The binder covered a mixed surface on the Pop8-like domain-containing protein from Strophariaceae: a loop near the N terminus, the edge of a sheet, and a short, largely hydrophobic helix running into the C-terminal tail.

Target sequence: MQTTFLKAENFYFRLKVAPPTKNDLAIRKTIADALSQSFGQTSAATFLDILWTSEDGKECVIRVQRGDATKVAAALASWKELPRLSVSNESAFLPSILPTNGGL

The starting design was an 87-residue, three-helix minibinder: NKKKKKKKKLIKKLKKLIDEYLELLKLYSKYGTPEYKKEYETTKKFSKKLTKEEEEEDEEMSIEEIEMMIKLLTIQIEELEEELKKL

Computed backbone of the complex, before any changes:
Amino acid sequence: MQTTFLKAENFYFRLKVAPPTKNDLAIRKTIADALSQSFGQTSAATFLDILWTSEDGKECVIRVQRGDATKVAAALASWKELPRLSVSNESAFLPSILPTNGGL
Amino acid sequence: NKKKKKKKKLIKKLKKLIDEYLELLKLYSKYGTPEYKKEYETTKKFSKKLTKEEEEEDEEMSIEEIEMMIKLLTIQIEELEEELKKL
């Protein structure tokens, strides 16, 4: 009998947003559009939470399922329209993407 | 002085959350993948750095950064507690 395993089920991205965008719905739509563009229309339904948006709208933190992390990263890297979303940090643990040094 | 007092209150709350997180990570290290042990060690180092900076009154973090950390750490703790309940 295999022992019980506890695995990180989620994955987190810290994103730079240019131009600044505080509207969570706009950020969510952009990510959905990026996923649809890179991986097809059904990928736009990928589970996504926006956990934090900076006061100046230049950054946000999102949560996806661990299994979707590579797909989301690839979609964002290929996205060439505004707003631009670039990954500044990523981790299986939220405290590791902290604003100053990511847990260093 | 009002900002300095608010910052000290927020750092106290942050340290309490870090202690809660460390307890969860210790449990996850027993039953989970090796990544939890690495996160435990990283978090413990951060906690020691924060305590040293607080004692020397040399905190480098802004109030906004501390508030962000409190929010994100609270979310992570809730997720870990929720996953534990599924067992």
């Amino acid at each position: 009998m295999q022992t019980t395993f506890l695995k990180a089920e989620n994955f987190y991205f810290r994103l730079k947003v240019a131009p600044p965008t505080k509207n969570d719905l706009a950020i969510r739509k952009t990510i959905a559009d990026a996923l649809s563009q890179s991986f097809g229309q059904t990928s736009a339904a990928t589970f996504l939470d926006i956990l934090w948006t900076s006061e100046d709208g230049k950054e946000c933190v999102i949560r996806v399922q661990r299994g979707d992390a590579t797909k989301v990263a690839a979609a964002l890297a290929s996205w060439k329209e505004l707003p631009r979303l670039s990954v500044s940090n990523e981790s299986a643990f939220l405290p590791s993407i902290l604003p100053t040094n990511g847990g260093l | 002085n009002k900002k300095k007092k608010k910052k000290k209150k927020l750092i106290k709350k942050l340290k309490k959350l870090i202690d809660e997180y460390l307890e969860l990570l210790k449990l996850y290290s027993k039953y989970g993948t090796p990544e939890y042990k690495k996160e435990y060690e990283t978090t413990k180092k951060f906690s020691k750095k924060l305590t040293k900076e607080e004692e020397e009154e040399d905190e480098e973090m802004s109030i906004e950064e501390i508030e962000m950390m409190i929010k994100l750490l609270t979310i992570q703790i809730e997720e870990l507690e929720e996953e534990l309940k599924k067992l």

All structures and binding outcomes here were computed, and none was checked by experiment.

The first round mutated the binder from Y to L at position 28, L to I at 50 and E to L at 83. Predicted binding afterwards was stronger, and this became the running best. In helix 3, E83 had sat near the target's E9, whereas L83 packed against target L6 and E9. Trading charge repulsion for a hydrophobic contact was a plausible source of the gain, though it was not tested alone. L28 only grazed target L6, where the tyrosine had packed, and position 50 stayed off the interface.

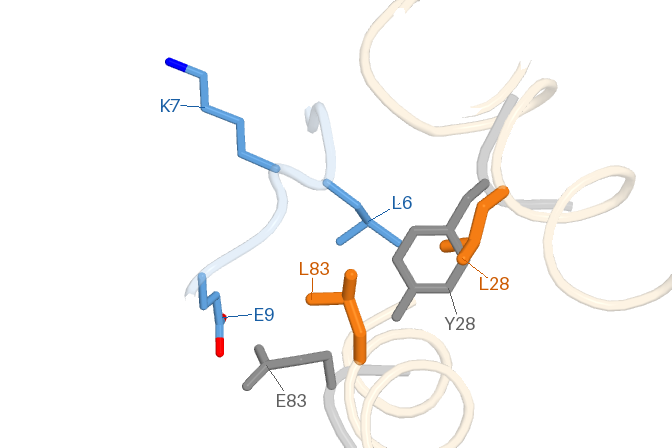
E to L at 83 and Y to L at 28 near target L6, K7 and E9, with old side chains gray, new ones orange and target residues blue. The close-ups each come from a single predicted structure, whose polar contacts are dashed; the discussion ignores those that don't recur across predictions.

Round two brought E to K at position 35, Y to V at 36 and Q to M at 76. Applied to the running best, they strongly disfavored predicted binding. The complex could not be placed reliably, so only the old contacts offered clues. The binder's E35 had paired with target R66, while its Y36 and Q76 had packed on target F93 and hydrogen-bonded to the target's backbone. Reversing that charge and removing both polar groups probably cost several anchors at once.

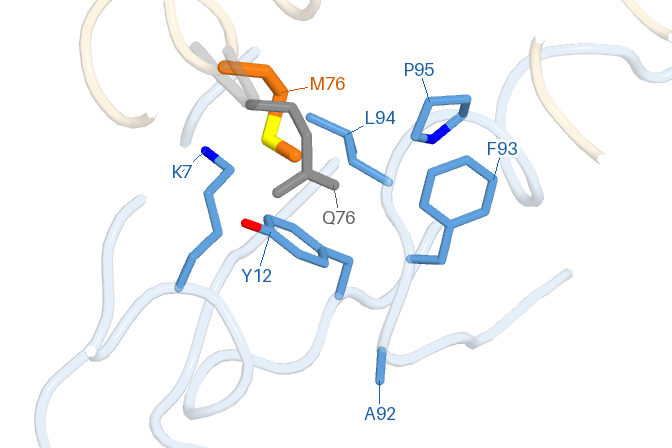
Q to M at 76, with target Y12, A92, F93 and L94.

Next came E to Q at position 35, K to L at 71 and L to I at 72. In the modelled complex, this variant bound far less favorably than the running best. Q35 kept target F93 but lost the R66 salt bridge and a backbone hydrogen bond. L71 exchanged a bond to the target's L51 backbone for packing on W52. I72, branched nearer its backbone, no longer reached target L51, W52 or V61. Any of these losses could have mattered.

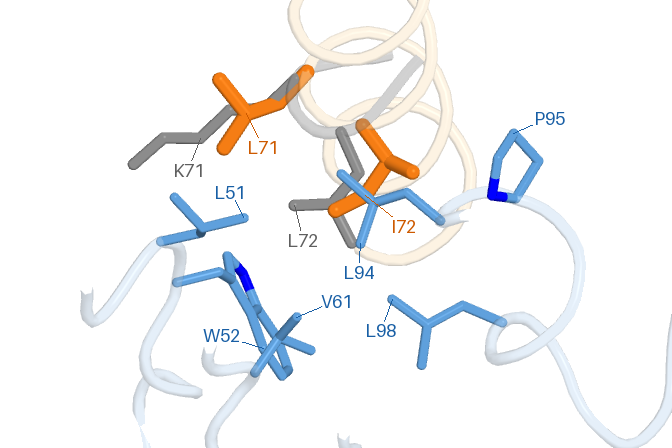
L to I at 72 and K to L at 71, with target L51, W52, V61, L94 and L98.

Round four tried G to V at position 32 and F to Y at 46. With the binder carrying both, its affinity was expected to fall. V32 packed on target L6, and neither aromatic at 46 held a steady contact, but binder Y36 lost its bond to the target's A8 backbone. Perhaps the loop after helix 1 needed glycine's flexibility.

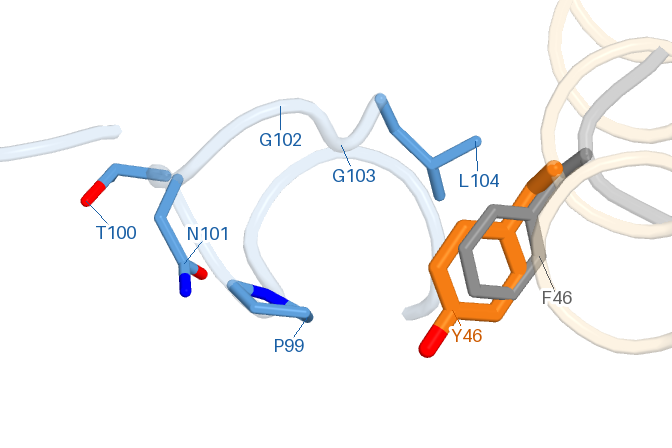
F to Y at 46, beside the target's tail from P99 to L104.

Round five changed K to I at position 49 and M to I at 61. In a word, the prediction was better, and both mutations were carried forward. In helix 2, K49 had only brushed target G103, while I49 packed on target L104, a natural partner for a hydrophobic side chain. Loop position 61 gave up its contact with target T100, apparently an affordable loss.

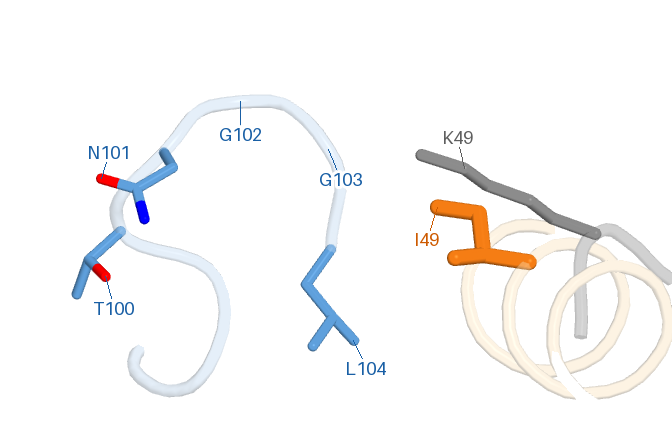
K to I at 49, beside target T100 through L104.

Round six introduced K to R at position 5, T to D at 33 and T to V at 42. As a result, computed affinity increased, giving a new running best. In the binder's loop, D33 formed a salt bridge with target K7, replacing threonine's packing there and a backbone bond to target L6. V42 packed on target L104, where T42 had merely grazed target S96, and position 5 made no steady contact. Either the charge pair or the added packing might have helped.

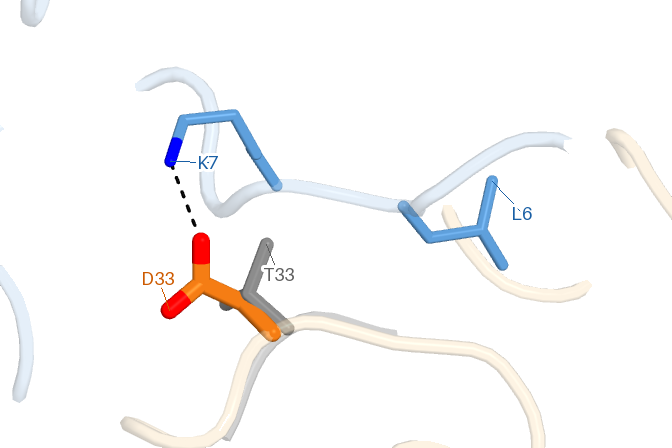
T to D at 33, with target L6 and K7.

Round seven altered helix 2, with E to K at position 41, E to Q at 53 and E to M at 56. Predicted binding was about the same, so the running best stayed. None of these positions engaged the target steadily before or after, which probably explained their tolerance.

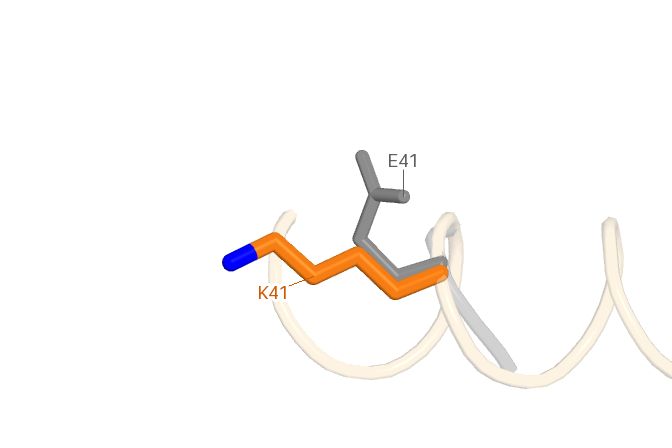
E to K at 41, with no target residue close enough to draw.

Round eight paired Y to L at position 31 with I to K at 75. On the running best, the pair heavily disfavored modelled binding. Position 31 touched the target's N-terminal stretch only lightly either way. K75 packed on target L51 but brought a positive charge close to target R63, a likely penalty that isoleucine had avoided. The bridge from binder D33 to target K7 also disappeared.

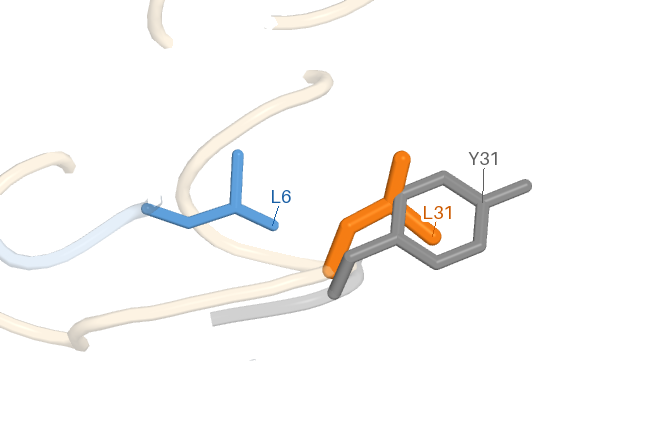
Y to L at 31 near target L6, with the old binder laid onto the new pose.

Round nine made E to M at position 54 and E to T at 65. The variant was predicted to bind less favorably than the running best. Position 54 remained out of contact. In helix 3, E65 had packed against and hydrogen-bonded to target T100, while the shorter T65 scarcely reached target P99. Binder T43 and F46 also lost their packing on target P95.

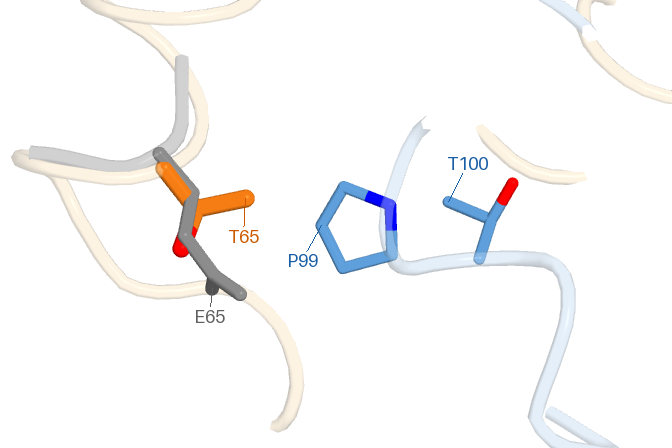
E to T at 65, with target P99 and T100.

Round ten combined E to Q at position 53 with E to T at 65. Carrying these, the binder was expected to lose affinity. The same contacts with target T100 and P95 went missing. Since Q53 made no steady contact and had belonged to a neutral set in round seven, the threonine was the likely cause in both rounds.

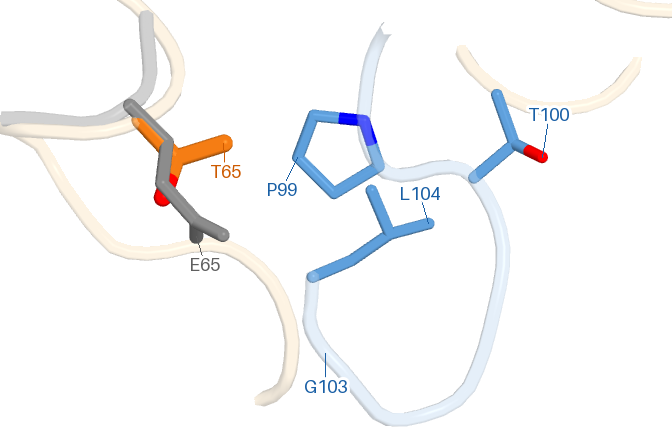
E to T at 65, with target P99, T100, G103 and L104.

Round eleven tried E to D at position 39, K to R at 45 and I to M at 49. My one-word summary of the prediction would be worse. D39 kept the charge and the packing on target F93 but lost the hydrogen bond to target S96, presumably for lack of one methylene. M49 packed on target P99 instead of skimming L104, and position 45 stayed peripheral.

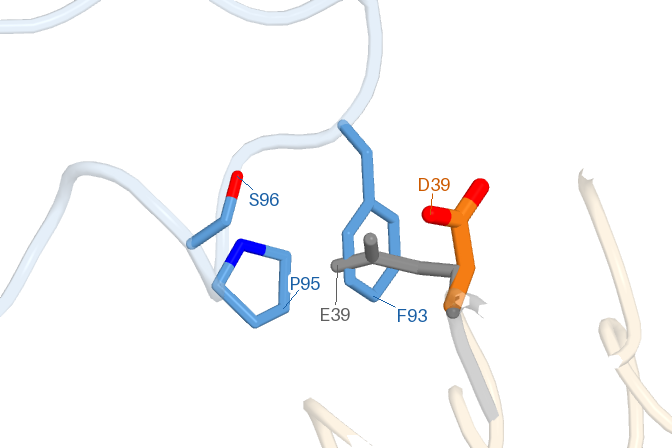
E to D at 39, with target F93, P95 and S96.

Round twelve changed I to L at position 18 and E to Q at 53. Computed affinity held roughly steady, and neither mutation was kept. Both positions lay clear of the target. As in round seven, binder F46 let go of target L104, suggesting that contact was dispensable.

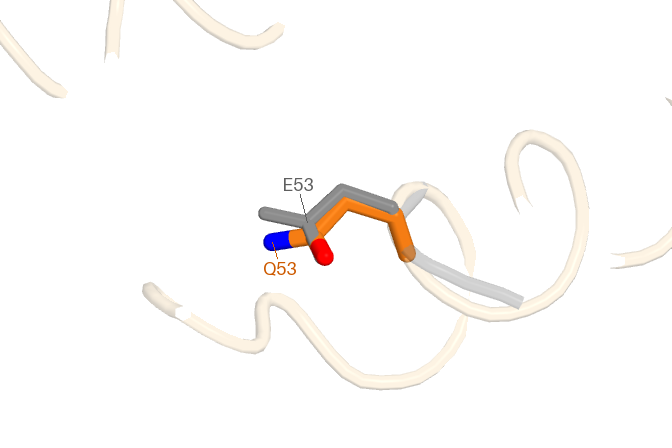
E to Q at 53, with no target residue near enough to show.

Round thirteen brought E to F at position 39, E to P at 65 and L to F at 72. Predicted binding was much weaker. F39 and P65 forfeited the hydrogen bonds to target S96 and T100, and proline may also have distorted helix 3. F72 kept target W52, V61 and L94 but lost L51 and L98, so the larger ring covered less of the patch than leucine had.

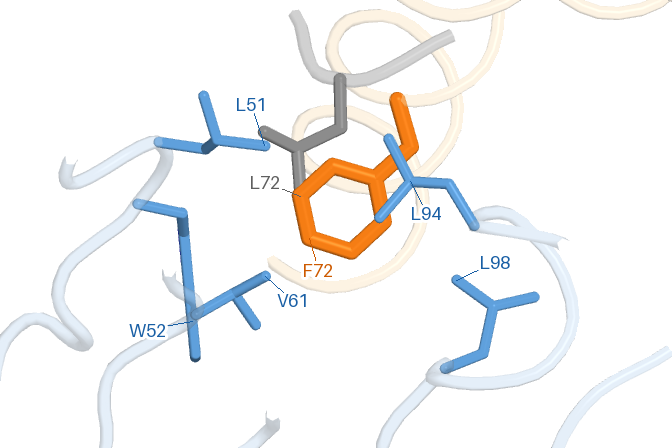
L to F at 72, with target L51, W52, V61, L94 and L98.

Round fourteen used E to I at position 39 and E to Y at 79. Applied to the running best, these sharply disfavored computed binding. I39 still packed on target F93 but could not bond to S96. E79 had hydrogen-bonded to N10 and Y12 on the target's sheet, whereas Y79 made only glancing contacts, suggesting that this polar site suited a carboxylate.

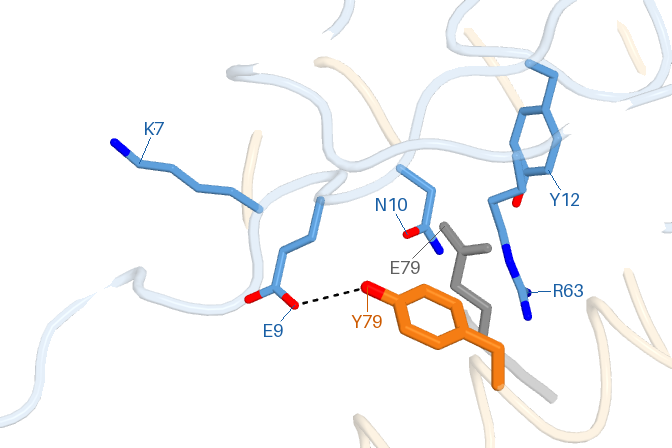
E to Y at 79, with target K7, E9, N10, Y12 and R63.

Round fifteen changed L to E at position 72 and L to I at 83. In the model, the variant bound far less favorably than the running best. The binder shifted, and E72 bonded to target Y12 and R63 while leaving W52, V61 and L98. The new polar contacts apparently did not repay the lost hydrophobic packing. I83 kept target L6 and traded E9 for K7.

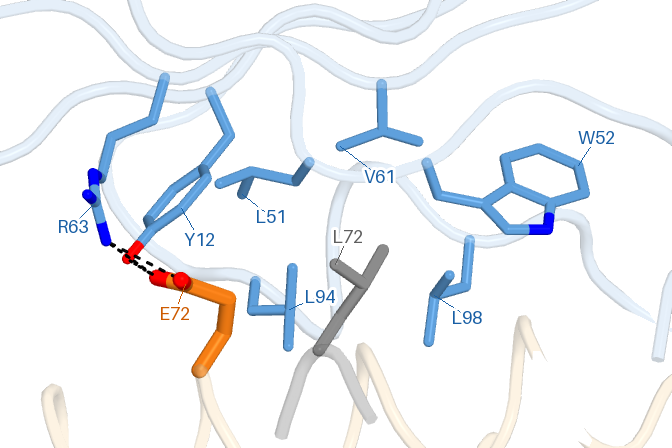
L to E at 72, with target Y12, W52, V61, R63 and L98.

Round sixteen introduced Y to F at position 31, E to K at 39 and L to H at 73. With all three, affinity was expected to fall steeply. F31 remained marginal, and K39 kept target F93 and S96 while adding a bond to the L104 backbone. The more polar H73 lost target L98, and binder Y36 lost target L6. These changes did not clearly account for so large a drop.

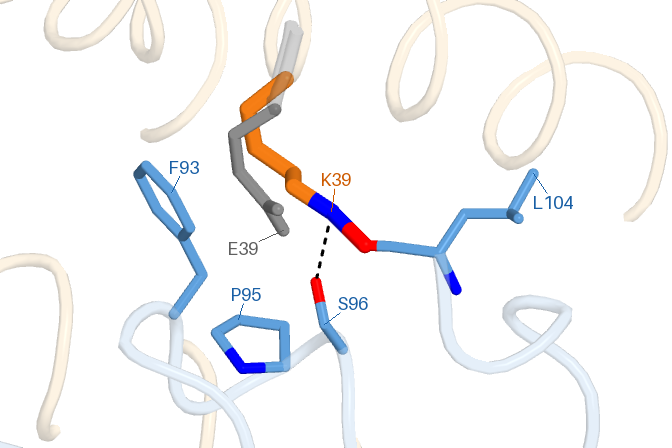
E to K at 39, with target F93, P95, S96 and L104.

Round seventeen made L to Q at position 25, I to R at 75 and Q to R at 76. Summed up in a word, the prediction was worse. Q25 lost the leucine's packing on target F93. R76 gave up glutamine's bonds to the target's A92 and L94 backbone, and both arginines lay near target R63. That repulsion may have offset a new salt bridge from R75 to target D49.

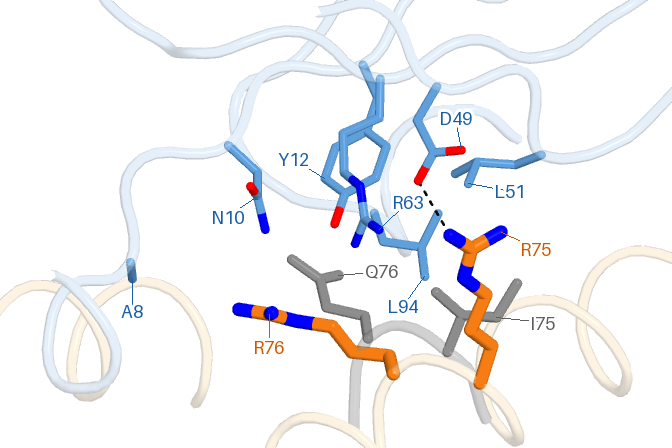
Q to R at 76 and I to R at 75, with target Y12, D49, R63 and L94.

The overall best was the round-six design, which carried the mutations of rounds one, five and six. It was predicted to bind far better than the start, with a confidently modelled interface.

Final sequence: NKKKRKKKKLIKKLKKLIDEYLELLKLLSKYGDPEYKKEYEVTKKFSKIITKEEEEEDEEISIEEIEMMIKLLTIQIEELEELLKKL

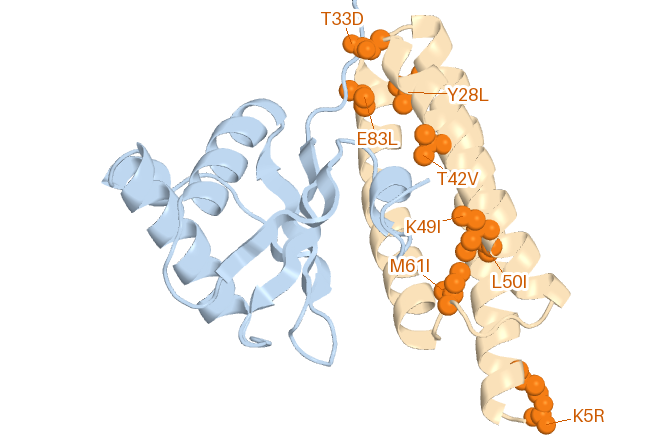
The final complex, with the target pale blue, the binder pale orange and side chains that differ from the start as orange spheres.

With mutations made in groups, most single-position lessons remained inferences. The predictions favored a hydrophobic center, with binder L72 spanning target L51, W52, V61, L94 and L98, and binder L73 on target P95 and L98. They also favored nonpolar side chains at binder 83, against target L6, and at 42 and 49, toward the target's tail.

Around that center, the favored binder had acids at 33 and 35 facing target K7 and R66, and Y36 and Q76 bonding to the target's backbone. Full-length glutamates at binder 39, 65 and 79 reached target S96, T100 and the N10–Y12 pair, respectively. The predictions argued against positive charge near target R63, an acid beside target E9, shortening binder 39 or 65, and exchanging the leucine at 72 for isoleucine, phenylalanine or glutamate.